Engineer: The target is an acetyltransferase, a ribosomal protein N-acetylase from the Terrabacteria group: MSCVLETIRLQLRSCQIEDVQIVHMLWINDCIRYFLFDNRVISLDEAQSFVEDSLANFEQHGYGIWLVFERGNDSLVGFAGFLPSQQGTPSLIYGIHPDRWGCGYATEAASAVLNYALENLALSKVRADVDEPNVASVRVLEKLRMRRIGDAIVNGHPLIYFERSRSEESINS

The starting nanobody, numbered sequentially along its chain, is: QLQLVESGGGLVQAGGSMRLSCAASRNIIHFPVGWHRQAPGKQRELVAKIRDEKTDYADSVKGRFTISRDNTKNTVYLQMNSLKVEDTAVYYCAAYRGLNLLYYWGQGTQVTVSS

Modelled complex:
Amino acid sequence: MSCVLETIRLQLRSCQIEDVQIVHMLWINDCIRYFLFDNRVISLDEAQSFVEDSLANFEQHGYGIWLVFERGNDSLVGFAGFLPSQQGTPSLIYGIHPDRWGCGYATEAASAVLNYALENLALSKVRADVDEPNVASVRVLEKLRMRRIGDAIVNGHPLIYFERSRSEESINS
Amino acid sequence: QLQLVESGGGLVQAGGSMRLSCAASRNIIHFPVGWHRQAPGKQRELVAKIRDEKTDYADSVKGRFTISRDNTKNTVYLQMNSLKVEDTAVYYCAAYRGLNLLYYWGQGTQVTVSS
């Protein structure tokens, strides 16, 4: 394992090439793919490409995609992490398997990767974008103290953009 | 990584035609691609999109604009016919990879329709 984060209930580990089938099965779940892939059923080759991209991102940036497991029994809960963007500010992503919804796992996992990015990688800021109808994800981003900075319609999707800067974490004086 | 370059814009008289190109630096055959435009003083709006073989258009351009794809050139086109002065805008292409709405934009190309 190249990168591991822990919370009270969760262990997050960077996805590896051996995880492609697990990642694929998670990401074709209809509840997850609905907003993540615009309901598209991605192929195994696409999942492999995303995992390979994540491995390269960890090498280049120190961030990528973590798989999220429950501590103690190692049951898969979901995923969380960051993607690089054209402007250089990483974009937060996460998703929780629908069988695990309602337990605060999305906030817990996303908080872990967010704290890692701002504290350990010392990034100046991170962003997230979310489909406007995805009320659950909007609420998670608000719980993470991310600030809404704009909206747009891109390829027919109404998006809300969020941002959190390291200065917004009450920098020690 | 992925770069998108728009071309084909310029000055055209009302009633004329023009074709815009969006060339990608790598294979985007399975990416949803949309053409957007931003007129002076207005918000950027979706004009046309293509996903696999399905196309969709804004009402204001339906019947006049056609989006298409050339798989061998990694290029998406916007054919614009019966142009109106109201079509004057900067036109942008966007490719959506489908992972947490990760998308890539070109720099835009100006289209000016004169009366």

Analyst: Every structure and binding effect here is computed, and none is measured.

Engineer: Consider G34→D/Y96→R/Y104→P, in the binder's CDR1 and CDR3. The starting design has no reliable placement on the target, so the old contacts are unknown. Worth it?

Analyst: Probably not; binding is predicted to fall. This candidate cannot be placed either, so contacts offer no explanation.

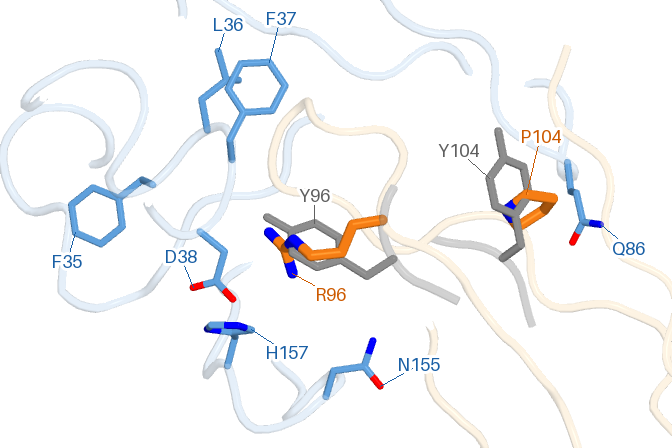
Y96→R/Y104→P, with old side chains gray, new ones orange, and target residues including D38, Q86 and N155 blue. Each close-up shows one of several predicted models, with close polar atoms joined by dashes; the text follows the consensus of the predictions, so the two can differ.

Engineer: From the start again, take R51→Y/L99→M, in CDR2 and CDR3, also without known contacts. Is binding preserved?

Analyst: No, it's predicted to be reduced. The binding geometry remains uncertain, and so does the cause.

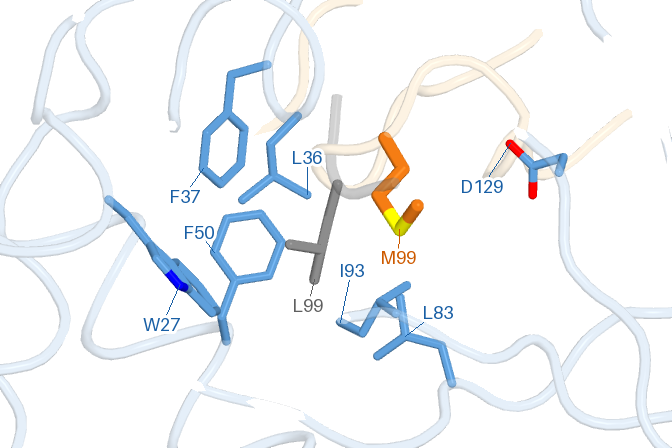
L99→M, shown with target W27, L36, F37 and F50.

Engineer: True or false: H30→F/P32→E/G98→A, at CDR1 and CDR3 positions with no known partners, would cost the starting design some binding.

Analyst: False; a large gain is predicted, making this the best design so far. The binder now has a defined placement. Its F30 lies against target helix residues D45, E46 and S49, A98 meets target F37, and E32 grazes target N155. Added nonpolar contact may help, but no mutation can be credited individually.

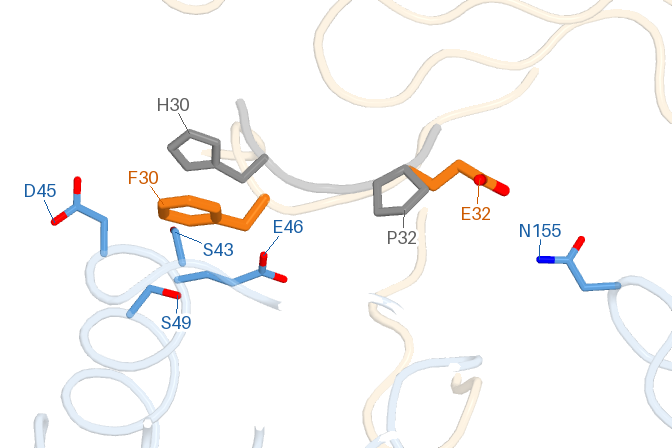
H30→F/P32→E in superimposed designs, with target D45, E46, S49 and N155.

Engineer: Keeping those, binder R51 presses against the similarly charged target R40, and binder L102 touches target L83, S85 and S91. Tell me whether R51→Y/L102→E gains or loses affinity.

Analyst: It loses predicted affinity. Y51 hydrogen-bonds to target R40, and E102 to the target's Q86 backbone. However, binder N100 leaves target S91 and I93, and binder L101 leaves target H157. Those losses may outweigh the relief of charge repulsion.

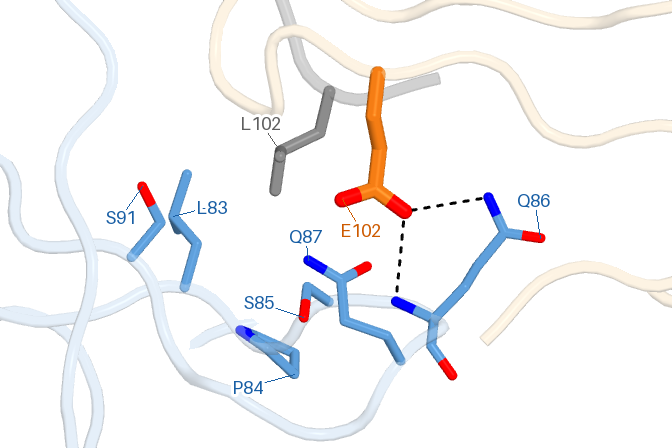
L102→E, shown with target L83, S85, Q86 and S91.

Engineer: In the best design so far, L99 nestles among target W27, L36, F37, F50 and L83. Binder N100 hydrogen-bonds to target S91 and touches I93, while binder Y103 rests on target V154. Verdict on L99→Y/N100→D/Y103→N?

Analyst: Strongly detrimental, by prediction. Y99 keeps only target L36, F37 and F50, D100 has no lasting partner, and N103 just brushes target Q86. Binder Y104 also loses its hydrogen bond to the target's P84 backbone. A bulkier, more polar side chain at 99 may suit this hydrophobic pocket poorly, though all three mutations could contribute.

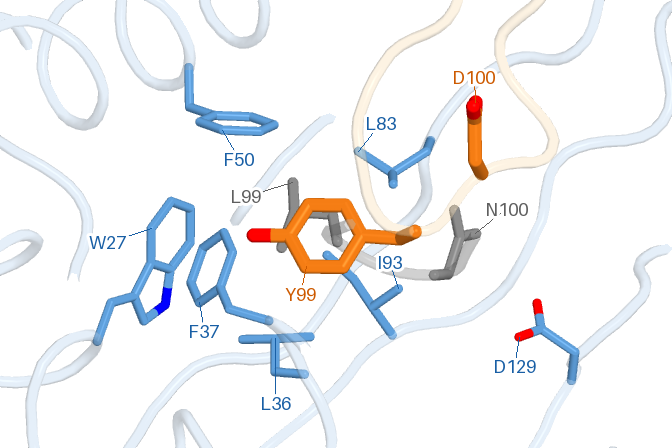
L99→Y/N100→D, shown with target W27, F37, F50 and I93.

Engineer: On the same design, consider N100→Y/L102→E, replacing the asparagine at target S91 and I93 and the leucine at target L83, S85 and S91. Worth it?

Analyst: Probably, yes. A gain is predicted, and this becomes the best design so far. Y100 lies against target F50, L83 and P84 and hydrogen-bonds to D53. E102 sits along target S85 and Q86, hydrogen-bonding to the latter's backbone and side chain. Binder L99 trades target L83 for I93. Tyrosine plausibly suits a hydrophobic patch with an acidic edge, and glutamate a polar loop, but their effects aren't separated.

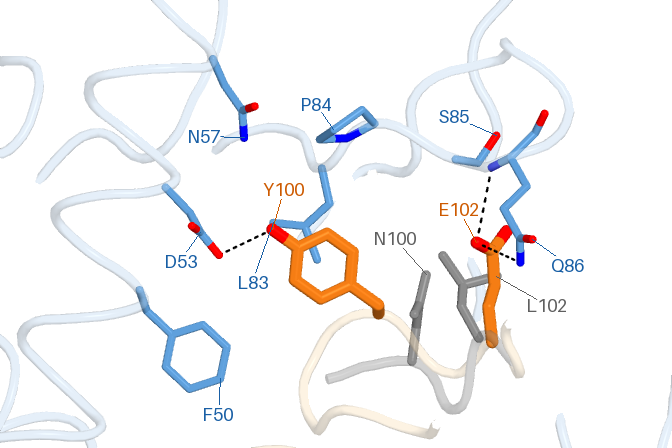
N100→Y/L102→E in superimposed designs, with target F50, D53, L83 and Q86.

Engineer: Carrying both forward, binder F30 covers the target helix, L99 fills the pocket and Y100 reaches target F50 and D53. Is binding preserved with F30→N/L99→F/Y100→H?

Analyst: No, predicted binding drops sharply. The candidate has no dependable placement, so its contacts are unknown. Disturbing three packing residues together may be too much.

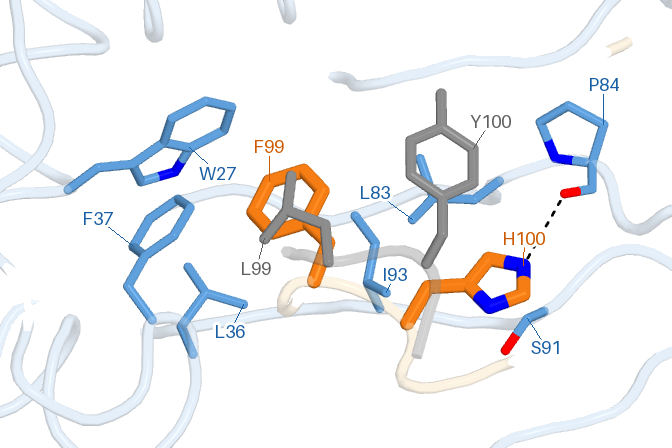
L99→F/Y100→H, shown with target W27, F37, L83 and P84.

Engineer: Binder L101 touches target L159, E102 holds target Q86, and F30 lies on the helix. True or false: F30→V/L101→V/E102→V would cost some binding.

Analyst: True, a large loss is predicted, and no clear bound arrangement emerges. Valine is shorter and cannot make glutamate's side-chain hydrogen bonds, which may matter here.

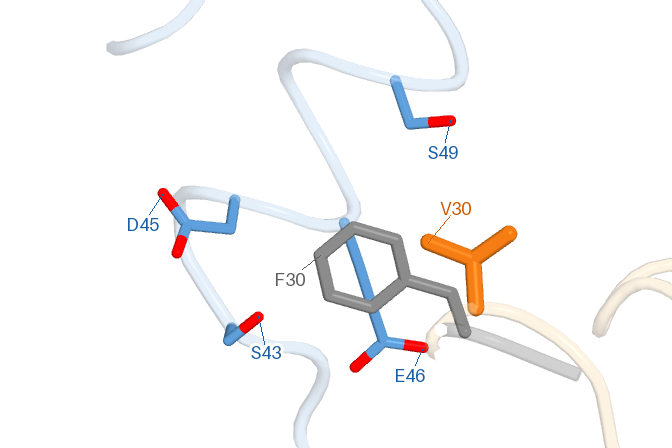
F30→V, shown with target D45, E46 and S49.

Engineer: Binder Y103 touches target V154 and hydrogen-bonds to N155 and, through its own backbone, Q86. Binder Y104 leans on that Q86, and F30 on the helix. Does F30→K/Y103→Q/Y104→N gain or lose affinity?

Analyst: It's expected to lose affinity. K30 touches target S49 and forms a salt bridge with E52, while Q103 and N104 hydrogen-bond to target N155 and Q86, respectively. But binder R26 loses its salt bridge to target D53. The new polar contacts apparently don't repay that and the missing aromatic surfaces.

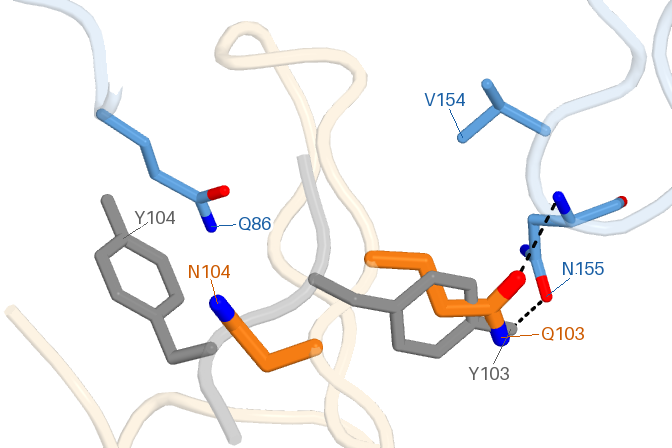
Y103→Q/Y104→N, shown with target Q86, V154 and N155.

Engineer: Binder R51 still faces target R40, L99 the pocket, and Y103 target V154 and N155. Verdict on R51→Y/L99→M/Y103→E?

Analyst: About neutral in the prediction, so it isn't kept. Y51 hydrogen-bonds to target R40. M99 retains the pocket contacts, adding target L83 and a backbone hydrogen bond with L36, and E103 stays against target V154 and N155. Elsewhere, binder R97 gains a salt bridge to target E46, while Y100 leaves target P84. Flexible, nonpolar methionine seems tolerable here, with gains and losses perhaps cancelling.

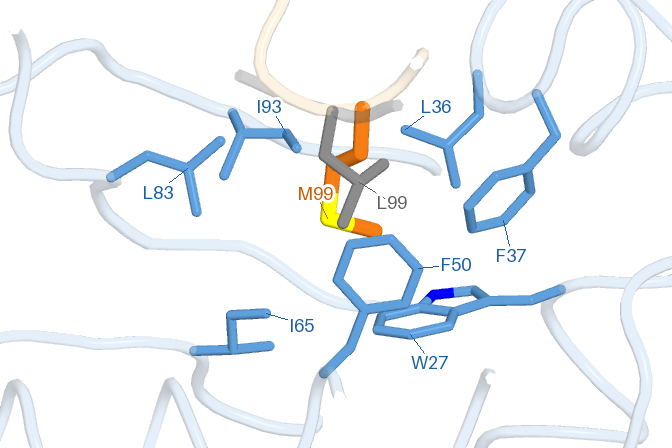
L99→M, shown with target W27, L36, F50 and L83.

Engineer: Binder Y96 touches target N155, as Y103 does, and F30 rests on the helix. Is F30→Y/Y96→L/Y103→T worth it?

Analyst: Probably not; binding is predicted to weaken. Y30 and L96 keep the old partners, but T103 retains only its backbone bond to target Q86, and binder Y100 loses its bond to target D53. Threonine may be too short to cover target V154 and N155.

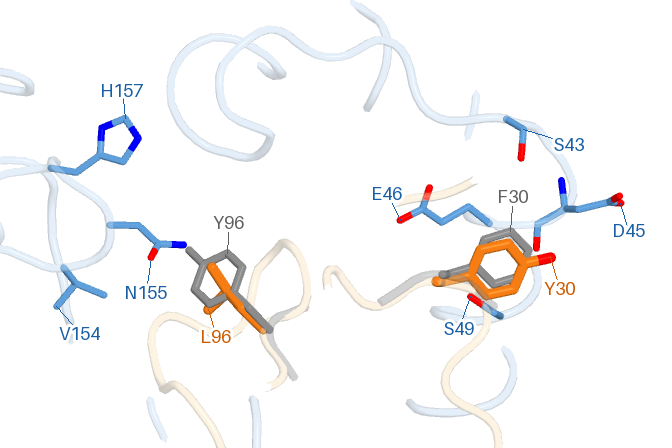
F30→Y/Y96→L, shown with target D45, E46, S49 and N155.

Engineer: Target D53 takes a salt bridge from binder R26 and a hydrogen bond from Y100, with binder F30 along the same helix. Is binding preserved with R26→S/F30→I/Y100→M?

Analyst: No, computed binding is greatly reduced. The candidate cannot be placed reliably, so blaming the removal of those D53 partners or the F30 ring is only an inference.

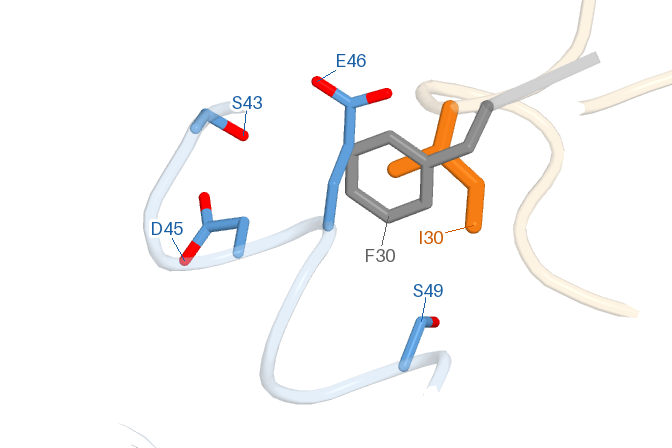
F30→I, shown with target D45, E46 and S49.

Engineer: True or false: F30→Y/R51→Y, changing the ring on target D45, E46 and S49 and the arginine beside target R40, would cost some binding.

Analyst: True, a loss is predicted. Y30 keeps those helix contacts, Y51 touches and hydrogen-bonds to target R40, and binder Y100 slips off target P84. The contacts don't clearly explain the decline.

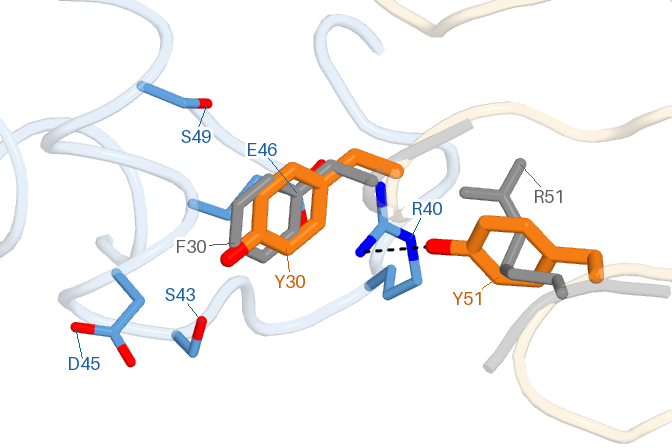
F30→Y/R51→Y, shown with target R40, D45, E46 and S49.

Engineer: Binder R97 hydrogen-bonds to target S49, lies on F50 and forms a salt bridge with D53. With binder R51 at target R40 and L99 in the pocket, tell me whether R51→Y/R97→L/L99→M gains or loses affinity.

Analyst: It loses a great deal of predicted affinity. L97 keeps only target F50, and binder Y100 loses target D53 and P84. Y51 and M99 make the same contacts as in the neutral candidate. That points toward the missing arginine's charge and hydrogen bonding, although the two candidates also differ at 103.

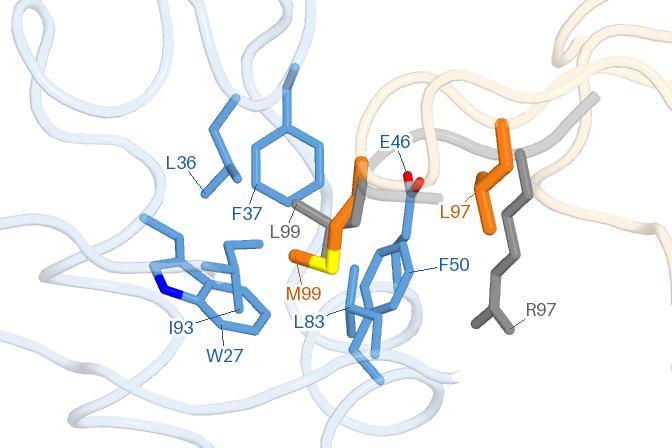
R97→L/L99→M, shown with target L36, F37, E46 and F50.

Engineer: Verdict on R97→F/L99→Y, replacing that arginine at target S49, F50 and D53 along with the pocket leucine?

Analyst: Predicted to be severely detrimental, with no trustworthy geometry to inspect. Phenylalanine cannot form the salt bridge, and tyrosine may crowd the pocket.

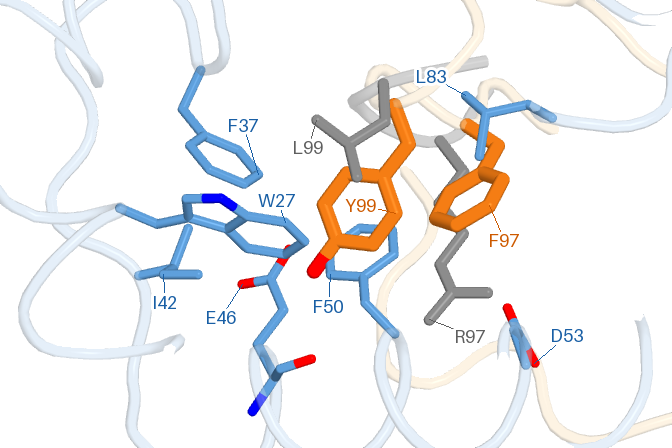
R97→F/L99→Y overlaid on the earlier design, with target W27, F37, F50 and D53.

Engineer: Binder R97 and Y100 both engage target F50 and D53, and L101 touches target L159. Is R97→Y/Y100→K/L101→W worth it?

Analyst: Probably not; weaker binding is expected. Y97 keeps target F50 but offers D53 only a hydrogen bond, and K100 settles on target L83 and S85. W101 hydrogen-bonds to the target's F35 backbone and touches its D38, H157 and L159. That broader contact may not offset the looser hold on the helix.

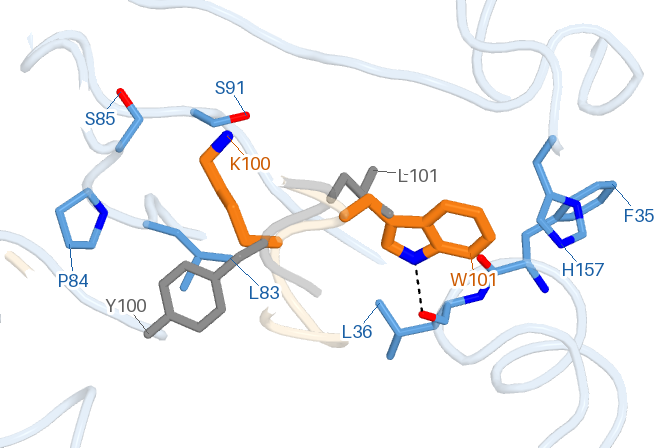
Y100→K/L101→W, shown with target F35, L83, S85 and H157.

Engineer: Binder I29 has no consistent target partner, R51 sits beside target R40, and L101 touches target L159. Is binding preserved with I29→K/R51→Y/L101→K?

Analyst: Preserved and improved, by prediction, so these mutations are kept. K101 forms a salt bridge with target D38, hydrogen-bonds to the target's F35 and L36 backbones, and touches its D129 and L159. Y51 rests on target R40 and hydrogen-bonds to E46, while K29 stays unengaged. Binder E32 now pairs with target R40, and binder Y96 hydrogen-bonds to target D38. Better charge matching is a likely reason, though no mutation is isolated.

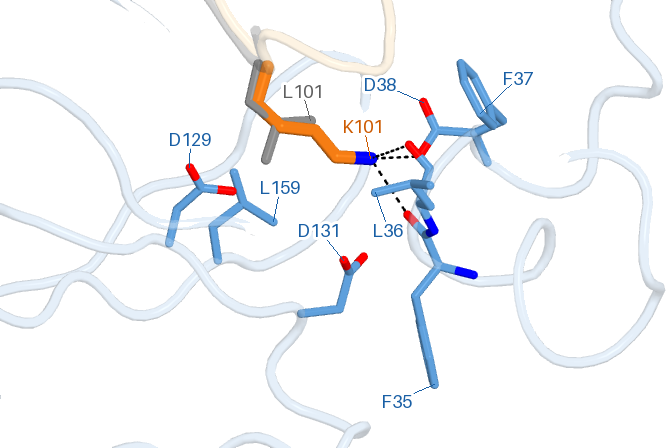
L101→K, shown with target F35, L36, D38, D129 and L159.

Engineer: Which design is best overall?

Analyst: The one carrying I29→K/H30→F/P32→E/R51→Y/G98→A/N100→Y/L101→K/L102→E, predicted to bind far better than the start, with a confidently modelled interface: QLQLVESGGGLVQAGGSMRLSCAASRNIKFFEVGWHRQAPGKQRELVAKIYDEKTDYADSVKGRFTISRDNTKNTVYLQMNSLKVEDTAVYYCAAYRALYKEYYWGQGTQVTVSS

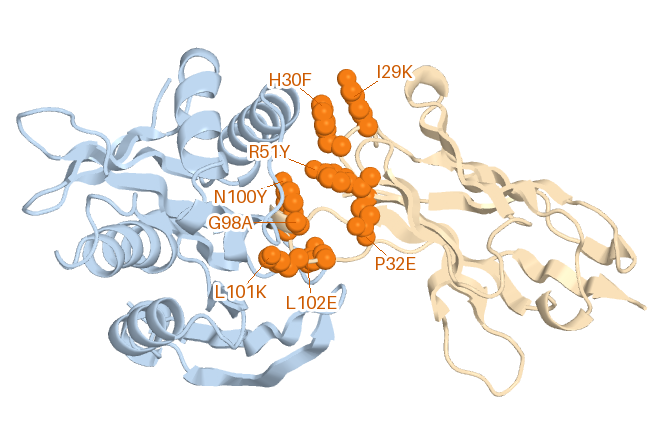
The whole final complex, with the target pale blue, the binder pale orange and the mutated side chains as orange spheres.

Engineer: What does this target want from a binder?

Analyst: The predictions favor a CDR3 with a hydrophobic center and charged flanks. Binder A98 meets target F37, and leucine at 99, or possibly methionine, fills the pocket of target W27, L36, F37 and F50. Arginine at 97 and tyrosine at 100 cover target F50 while bonding to D53, which binder R26 also engages. Lysine at 101 suits target D38 and nearby backbone carbonyls. Binder E102 and Y104 meet target Q86, while Y96 and Y103 cover target V154 and N155.

Outside CDR3, they favor phenylalanine at 30 on the helix and glutamate at 32 opposite target R40. Tyrosine at 51 accompanies a predicted gain only alongside K29 and K101. Because the mutations come in groups, these preferences are inferences, but the predictions argue against replacing binder F30 or Y100, removing the charge at 97, or putting an aromatic ring at 99.